Changing a minibinder against phosphoglycerate mutase

The target was phosphoglycerate mutase from Ligilactobacillus saerimneri.

Target sequence: MAFTVYLVRHGQTESNLKGQNQGWADTPLTLTGRRTAIETGKHLAHVAFTKAFSSDTGRAQATARLILAQNELTSLKQPIPLVYFREQYYGFFENVPYEQLWAAVLHHEGYRSLDKFLNHHDFNQTKDSFKRADPLSLAEDQYEFWSRLNRGLTYLRDHCQDGDKVLVTSHAETIGCLVQHYRPDLITKREQMPENGAVTKLVFTPNNVEVVYYNHYRTDQTY

Starting binder: MSKEEYLLEAYRIYKETGDKKVFIKKAYKFLKKHYPGITEDEAAEIISKALDNSEMMFEYKLGI

Co-folded model of the target and the binder:
């Protein structure tokens, strides 16, 4: 049994444009974000999607709707929204500039340099650092993040059938962490996280996830 | 009782009563530990914003 997932990061949002953390907090797609989602839809217009899911954020749902609208091979018009594919939750740091989050982490962890901190902390350990730096401990640690994401992977295996072509719209950290887990060679630095509107193609089997390609967003790439 | 369990209980009380001030009062000690010079008035706005941003997480953890 195998099915294919086209995992897409949502288009640019107002928070993305402002350089602010956006986990479970939500802002609309920008005009650029909508155009990017339409372009992604055109790149995927050859795929006869049989199922569509998203995180339950507005930005992920809007991206999925725009992608599906470009596709004449499927009757699907909307995703099924699922909490499992939400972005990482940043807790106290939701809606604050990226610089403020990192400054708090560096201060709390006793590092003077972001580069040195990142050299000693993988993406999972970094989530734990967000929670430790959070005065209210609201941010997700790695266990909470993966527990939620793994329920999403199980949901797909329970609801998808052999040969299904599945659209899933989600978020940068969620997609990046998932890909890094199965293909750590593809993502070694945070700047390699997926672009807005980028497509990652996955093949799900009962016990594995194969990454066919990661972070395709240009017209000259294969989809 | 862990910080997370304490704040989940504070959220439950807030949800049942509609009284945001209960959550703010209970969360104040953690913010003060992190920022020793902060007053209750200074902290209340910060905690209120954090609560607004955290509602979905608390309800997710509580299954509601």
């Amino acid at each position: 049994m195998a099915f294919t997932v086209y995992l897409v990061r949502h288009g640019q949002t107002e928070s993305n444009l402002k350089g602010q953390n956006q986990g479970w907090a939500d802002t609309p797609l920008t005009l650029t974000g909508r155009r990017t989602a339409i372009e992604t839809g055109k790149h995927l217009a050859h795929v006869a999607f049989t199922k569509a899911f998203s995180s339950d954020t507005g930005r992920a749902q809007a991206t999925a709707r725009l992608i599906l609208a470009q596709n004449e091979l499927t009757s699907l018009k909307q995703p099924i929204p699922l909490v499992y594919f939400r972005e990482q939750y940043y807790g106290f740091f939701e809606n604050v500039p990226y610089e403020q989050l990192w400054a708090a982490v560096l201060h709390h962890e006793g590092y003077r340099s972001l580069d040195k901190f990142l050299n000693h902390h993988d993406f999972n350990q970094t989530k734990d650092s967000f929670k430790r730096a959070d005065p209210l401990s609201l941010a997700e640690d790695q266990y909470e993040f993966w527990s939620r994401l793994n329920r999403g992977l199980t949901y797909l295996r329970d609801h998808c059938q052999d040969g299904d072509k599945v659209l899933v719209t989600s978020h940068a950290e969620t997609i990046g962490c998932l890909v890094q887990h199965y293909r750590p060679d593809l993502i070694t630095k945070r700047e390699q996280m997926p672009e807005n509107g980028a497509v990652t193609k996955l093949v799900f089997t009962p016990n594995n996830v194969e990454v066919v390609y990661y972070n395709h967003y240009r017209t000259d790439q294969t989809y | 009782m862990s910080k997370e369990e304490y704040l989940l209980e504070a959220y439950r009380i807030y949800k049942e009563t509609g009284d945001k001030k209960v959550f703010i009062k209970k969360a104040y000690k953690f913010l003060k530990k992190h920022y020793p010079g902060i007053t209750e008035d200074e902290a209340a706005e910060i905690i209120s914003k954090a609560l607004d941003n955290s509602e979905m997480m608390f309800e997710y953890k509580l299954g509601i």

All structures and binding outcomes here were computed, and no affinity measurement backs them.

Changing binder tyrosine 60 to threonine loosened the predicted hold relative to the template, the best design so far and at this point the starting one. Tyr60, in the third helix, had rested against target Trp24, Val83 and Arg148 and hydrogen bonded to Arg151. Threonine made no lasting contact, probably being too short to reach them.

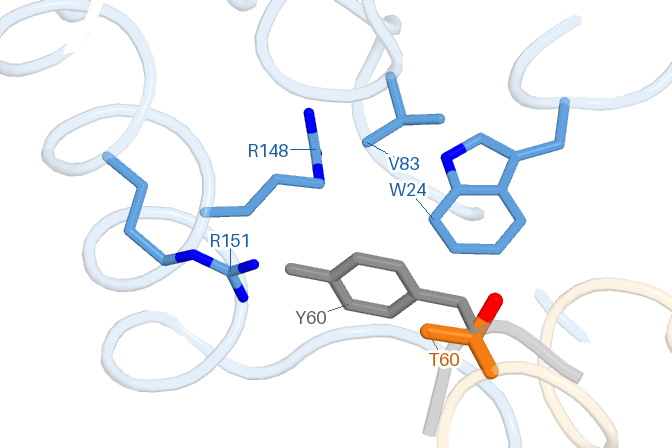
Tyrosine 60 to threonine near target Trp24, Val83, Arg148 and Arg151, with the old side chain gray, the new one orange and the target blue. Dashes in these pictures mark polar contacts in a single prediction; the text follows the consensus of the predictions, so the two can differ.

The predicted effect of changing serine 54 to asparagine was neither stronger nor weaker binding. Asparagine kept the hydrogen bond to target Tyr89, added one to the Gly91 backbone and touched Leu138. Binder Asn53, however, lost its backbone bond to Tyr89, which may have offset the gains.

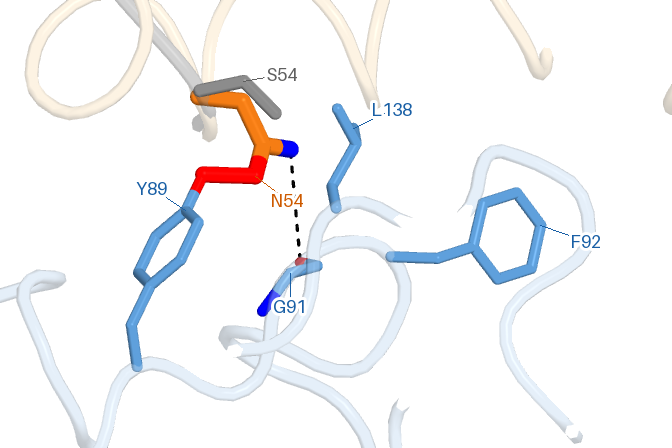
Serine 54 to asparagine, with target Tyr89, Gly91, Phe92 and Leu138.

Changing methionine 56 to arginine gave what was predicted to be a better binder than the template. Methionine had only leaned on target Trp24. Arginine kept that contact, hydrogen bonded to the Trp24 backbone and formed a salt bridge with the target's Asp56. These polar contacts apparently outweighed the nearby positive charge of target Arg86, and this candidate became the template.

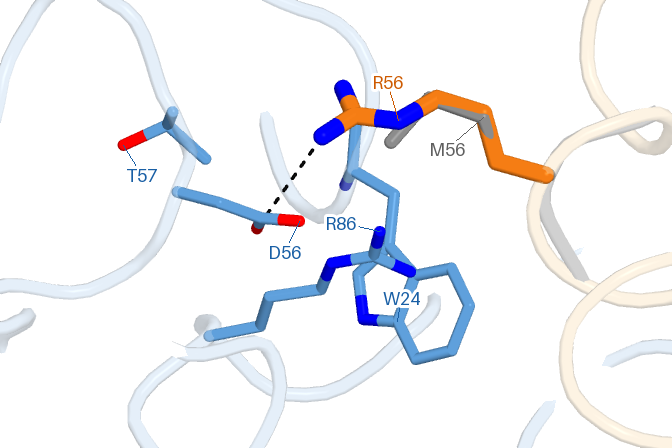
Methionine 56 to arginine, with target Trp24, Asp56, Thr57 and Arg86.

Changing methionine 57 to glutamate left the predicted hold far looser. Methionine had nestled against target Trp24, Tyr89 and Glu140, whereas the candidate could not be placed reliably on the target. Putting a negative charge among aromatic rings and beside another glutamate was plausibly costly.

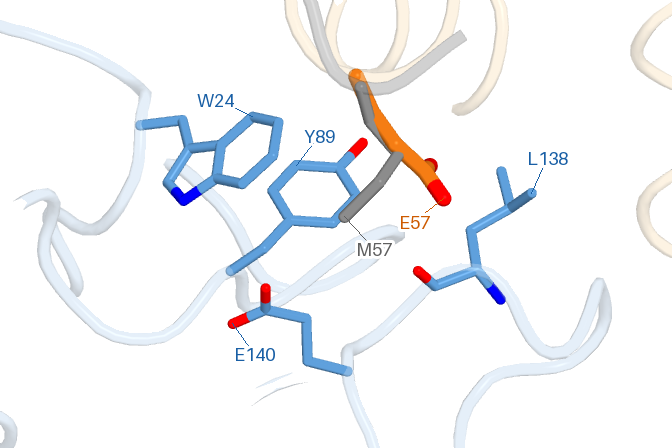
Methionine 57 to glutamate, with target Trp24, Tyr89, Leu138 and Glu140.

The expected effect of changing isoleucine 46 to alanine was stronger binding. Both side chains touched target Phe92 from the third helix, but now binder Ala50 also reached Phe92 and binder Phe30 met target Leu136. Removing bulk may have let the surfaces settle closer together. Ala46 joined Arg56 in the template.

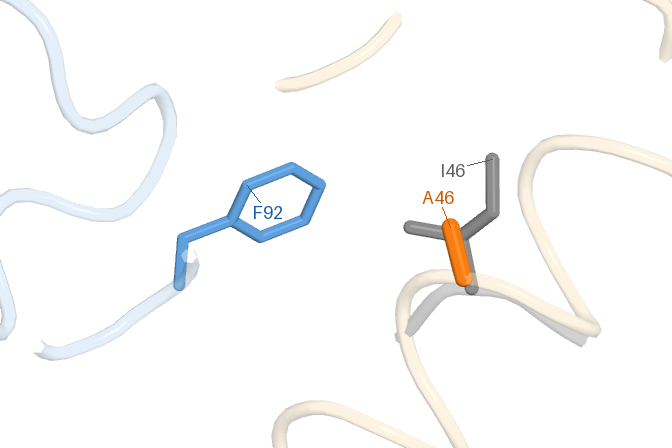
Isoleucine 46 to alanine, with target Phe92.

With tyrosine 60 changed to glutamate, the candidate was predicted to be on par with the template. It gave up the ring's contacts with target Trp24, Val83 and Arg148, and binder Arg56 lost its bond to the Trp24 backbone. A new salt bridge to target Arg86 perhaps compensated, despite the like charge of target Asp56 nearby.

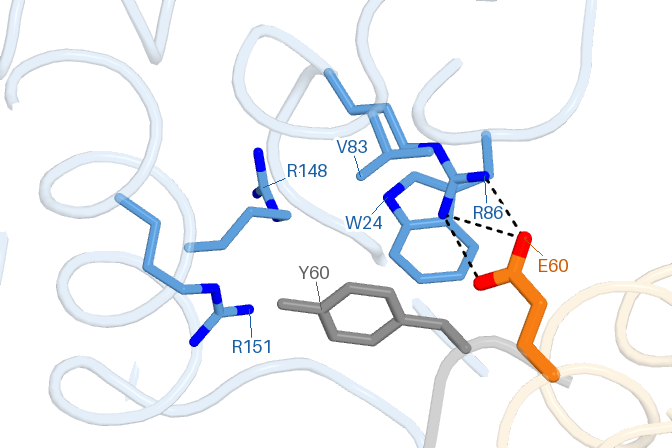
Tyrosine 60 to glutamate, with target Trp24, Val83, Arg86, Arg148 and Arg151.

Changing tyrosine 60 to lysine made the modelled hold much looser. The same ring contacts and Arg56 hydrogen bond disappeared, but this time a positive charge sat near target Arg151. Taken together, the changes at position 60 suggested that this arginine-rich patch accepted an aromatic ring or an acid and repelled a base.

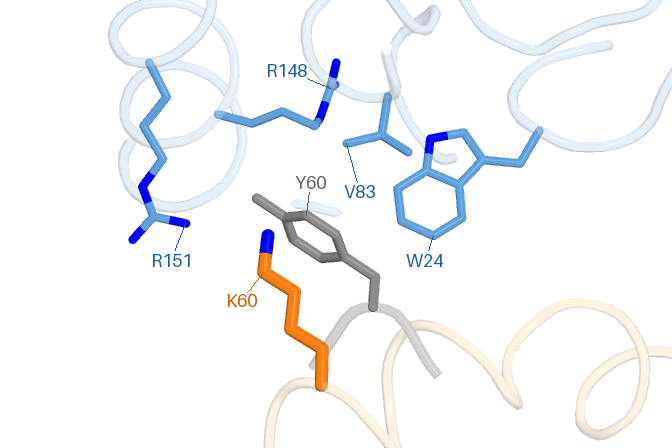
Tyrosine 60 to lysine, with target Trp24, Val83, Arg148 and Arg151.

Changing alanine 50 to phenylalanine was predicted to strengthen binding. From the third helix, alanine had reached only target Phe92, while the ring spanned Gly91, Phe92, Leu136 and Leu138, apparently filling a hydrophobic space between target loops. Binder Ser54 lost its bond to Tyr89, and binder Arg56 switched its salt bridge from target Asp56 to Asp26. Phe50 was carried into the template.

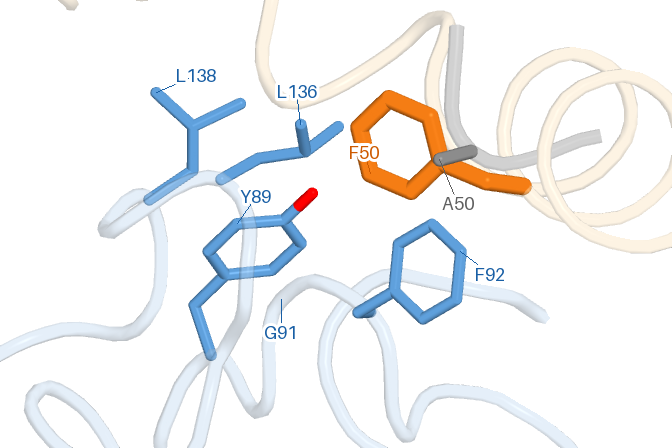
Alanine 50 to phenylalanine, with target Tyr89, Gly91, Phe92, Leu136 and Leu138.

Changing leucine 7 to alanine produced what was expected to be a poorer binder than the template. Leu7, in the first helix, had lain against target Leu136 and Leu138, but alanine only grazed Leu138. Binder Lys3 also lost its hydrogen bond to target Ser137. Small rearrangements elsewhere seemingly could not replace leucine's nonpolar cover.

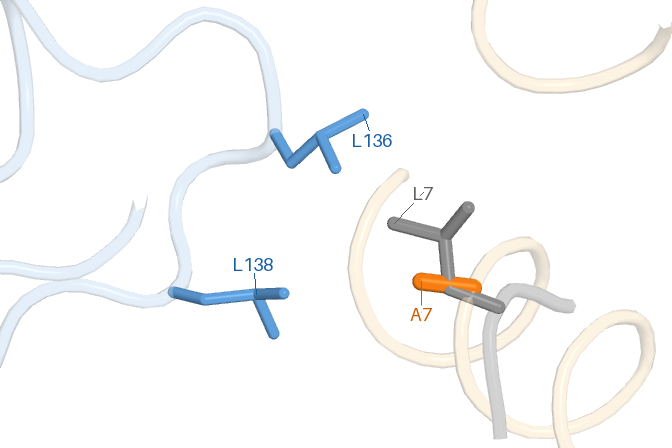
Leucine 7 to alanine, with target Leu136 and Leu138.

Changing histidine 34 to tyrosine left the predicted hold as it was. Histidine, in the second helix, had hydrogen bonded to target His108 and the Ala133 backbone. Tyrosine bonded to the Arg132 backbone instead and still lay against His108, Ala133 and Pro135, which looked like an even trade.

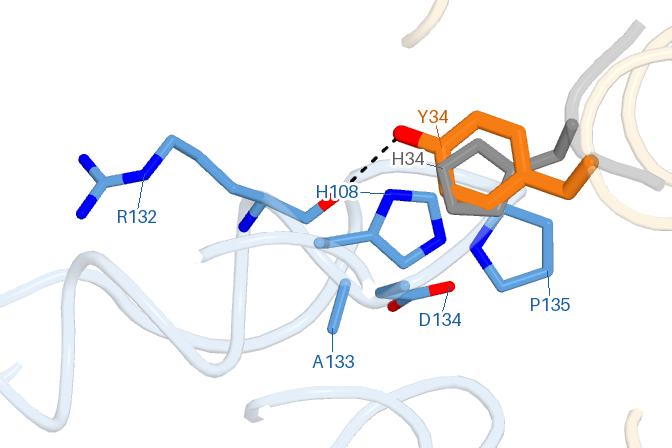
Histidine 34 to tyrosine, with target His108, Arg132, Ala133, Asp134 and Pro135.

Changing methionine 57 to tyrosine had no clear effect on expected binding. Both residues contacted target Trp24, Tyr89 and Leu138, although binder Lys61 lost its salt bridge to target Glu144. Set beside the glutamate result, this suggested that a large, uncharged side chain mattered here more than its exact shape.

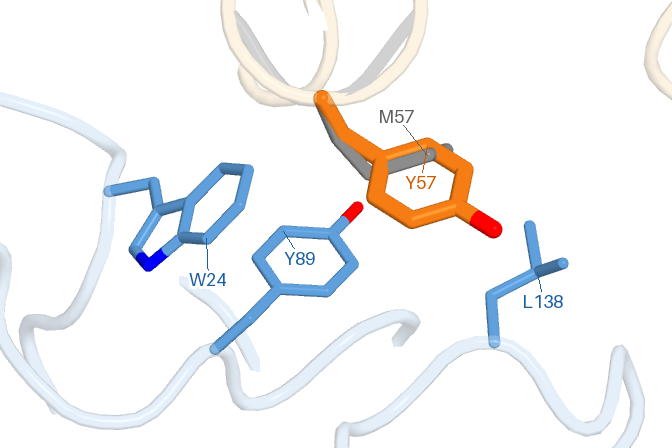
Methionine 57 to tyrosine, with target Trp24, Tyr89 and Leu138.

The candidate with arginine 56 changed to serine was computed to be a match for the template. Serine lost the packing and the salt bridge with target Asp26, but avoided Arg86 and kept the hydrogen bond to the Trp24 backbone, while binder Ser54 regained its bond to Tyr89. The Trp24 bond, which methionine had lacked, may therefore have mattered more than the charge.

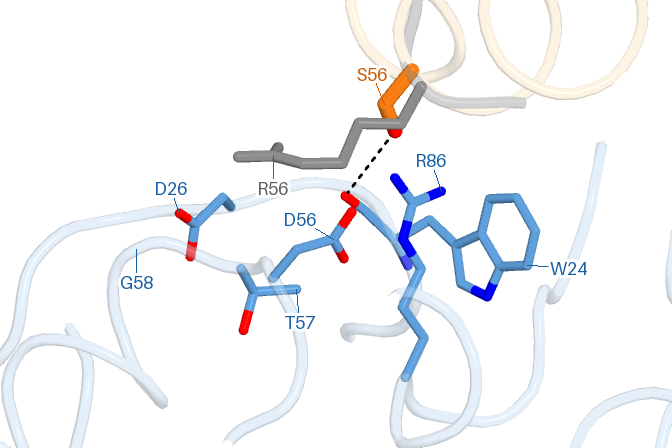
Arginine 56 to serine, with target Trp24, Asp26, Asp56, Thr57, Gly58 and Arg86.

Changing alanine 27 to phenylalanine loosened the predicted hold greatly. Alanine, in the second helix, had only brushed target Leu136, and the candidate had no dependable bound structure. The ring may have crowded the interface or the binder's own core.

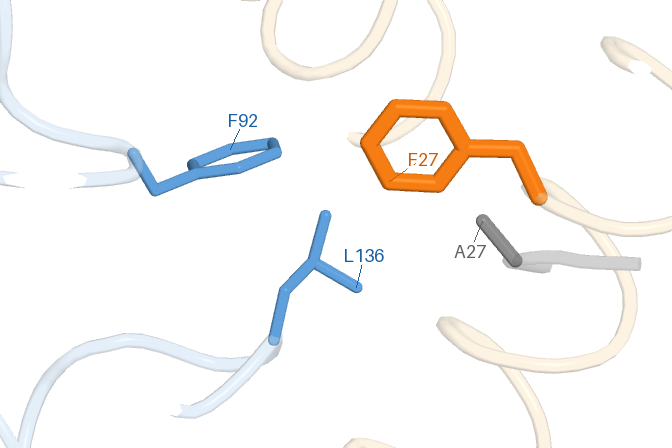
Alanine 27 to phenylalanine, with the candidate laid onto the template's pose near target Phe92 and Leu136.

The predicted effect of changing tyrosine 35 to phenylalanine was much weaker binding. Tyr35, in the loop after the second helix, had rested on target Pro135, and without its hydroxyl the binder's position became uncertain. That contact did not explain so large a loss, since phenylalanine retains the ring.

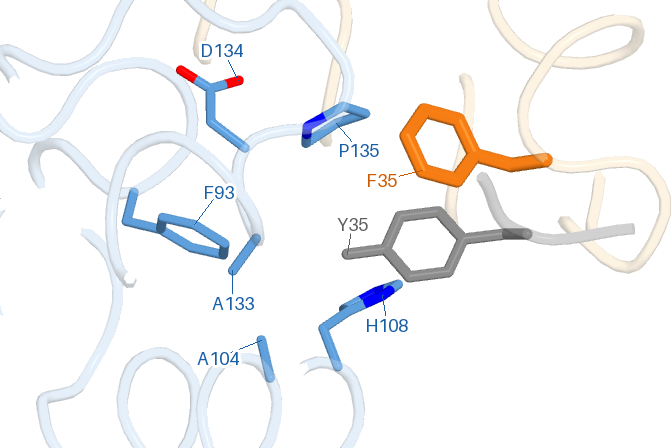
Tyrosine 35 to phenylalanine, with the candidate laid onto the template's pose near target Phe93, Ala104, His108, Ala133, Asp134 and Pro135.

Changing alanine 46 to serine gave a binder expected to be level with the template. Serine touched target Phe92 just as alanine had, and no other contacts shifted. With the earlier gain on replacing isoleucine, this implied that small size counted for more here than hydrophobicity.

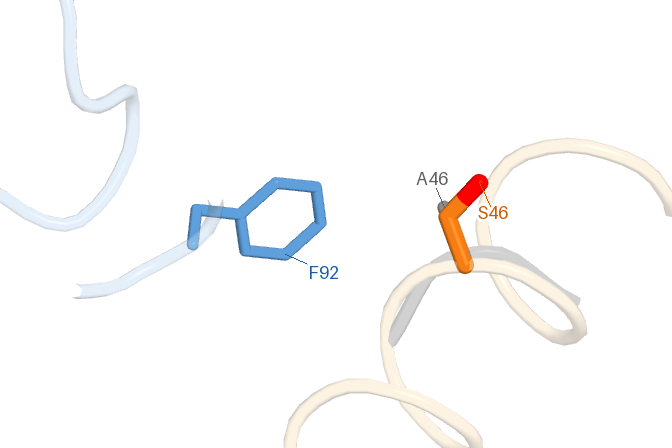
Alanine 46 to serine, with target Phe92.

Changing histidine 34 to lysine left the modelled hold about the same. Like tyrosine, lysine exchanged histidine's hydrogen bonds for one to the target's Arg132 backbone while staying against His108, Ala133 and Pro135. The site appeared to accept varied side chains that could both pack and donate a hydrogen bond.

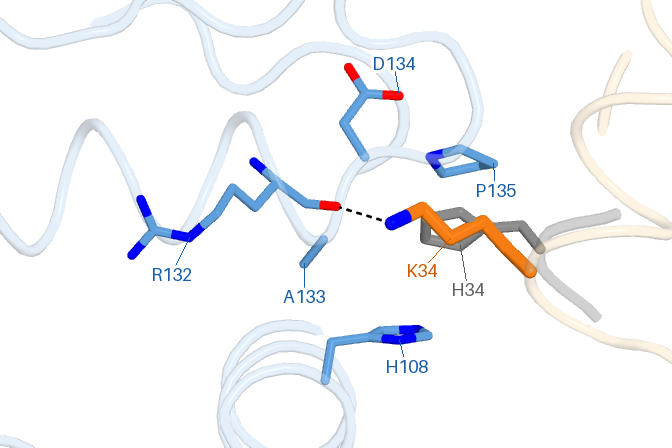
Histidine 34 to lysine, with target His108, Arg132, Ala133, Asp134 and Pro135.

Changing phenylalanine 50 to proline was predicted to weaken binding sharply. Proline kept only target Phe92, losing Gly91, Leu136 and Leu138, and binder Ala46 no longer touched Phe92. Besides vacating the hydrophobic space, proline probably disturbed the third helix, because it cannot donate a backbone hydrogen bond.

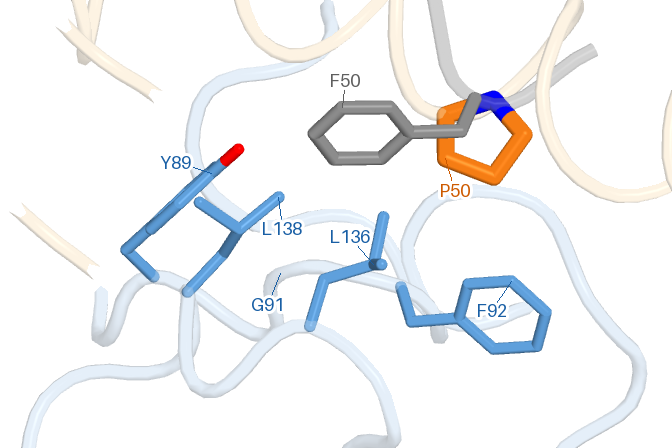
Phenylalanine 50 to proline, with target Tyr89, Gly91, Phe92, Leu136 and Leu138.

The best design overall combined methionine 56 to arginine, isoleucine 46 to alanine and alanine 50 to phenylalanine. It had a confidently modelled interface and was predicted to bind far better than the starting binder.

Final binder: MSKEEYLLEAYRIYKETGDKKVFIKKAYKFLKKHYPGITEDEAAEAISKFLDNSERMFEYKLGI

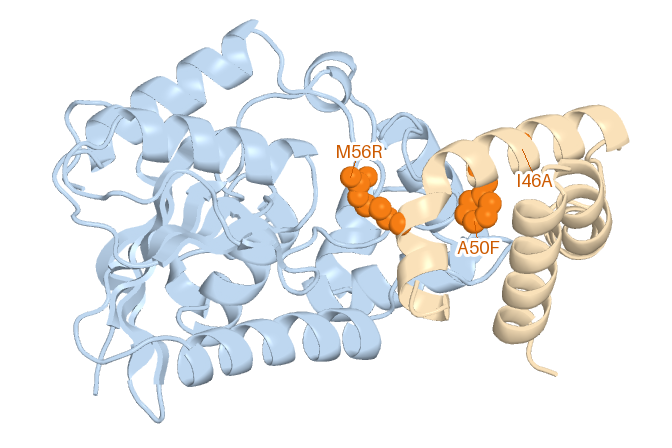
The whole final complex, with the target pale blue, the binder pale orange and the side chains that differ from the start as orange spheres.

Against this target, the predictions favored hydrophobic cover over Phe92, Leu136 and Leu138, supplied by an aromatic ring at binder position 50 and leucine at 7, with a small residue at 46. Around target Trp24, they favored a large, uncharged side chain at binder position 57, a hydrogen bond donor such as arginine or serine at 56, and tyrosine or glutamate at 60. Near target His108 and Pro135, binder position 34 accepted histidine, tyrosine or lysine, while 35 did better as tyrosine than as phenylalanine. The predictions argued against trimming binder Leu7, adding bulk at 27, and placing proline at 50, an acid at 57, or threonine and especially lysine at 60.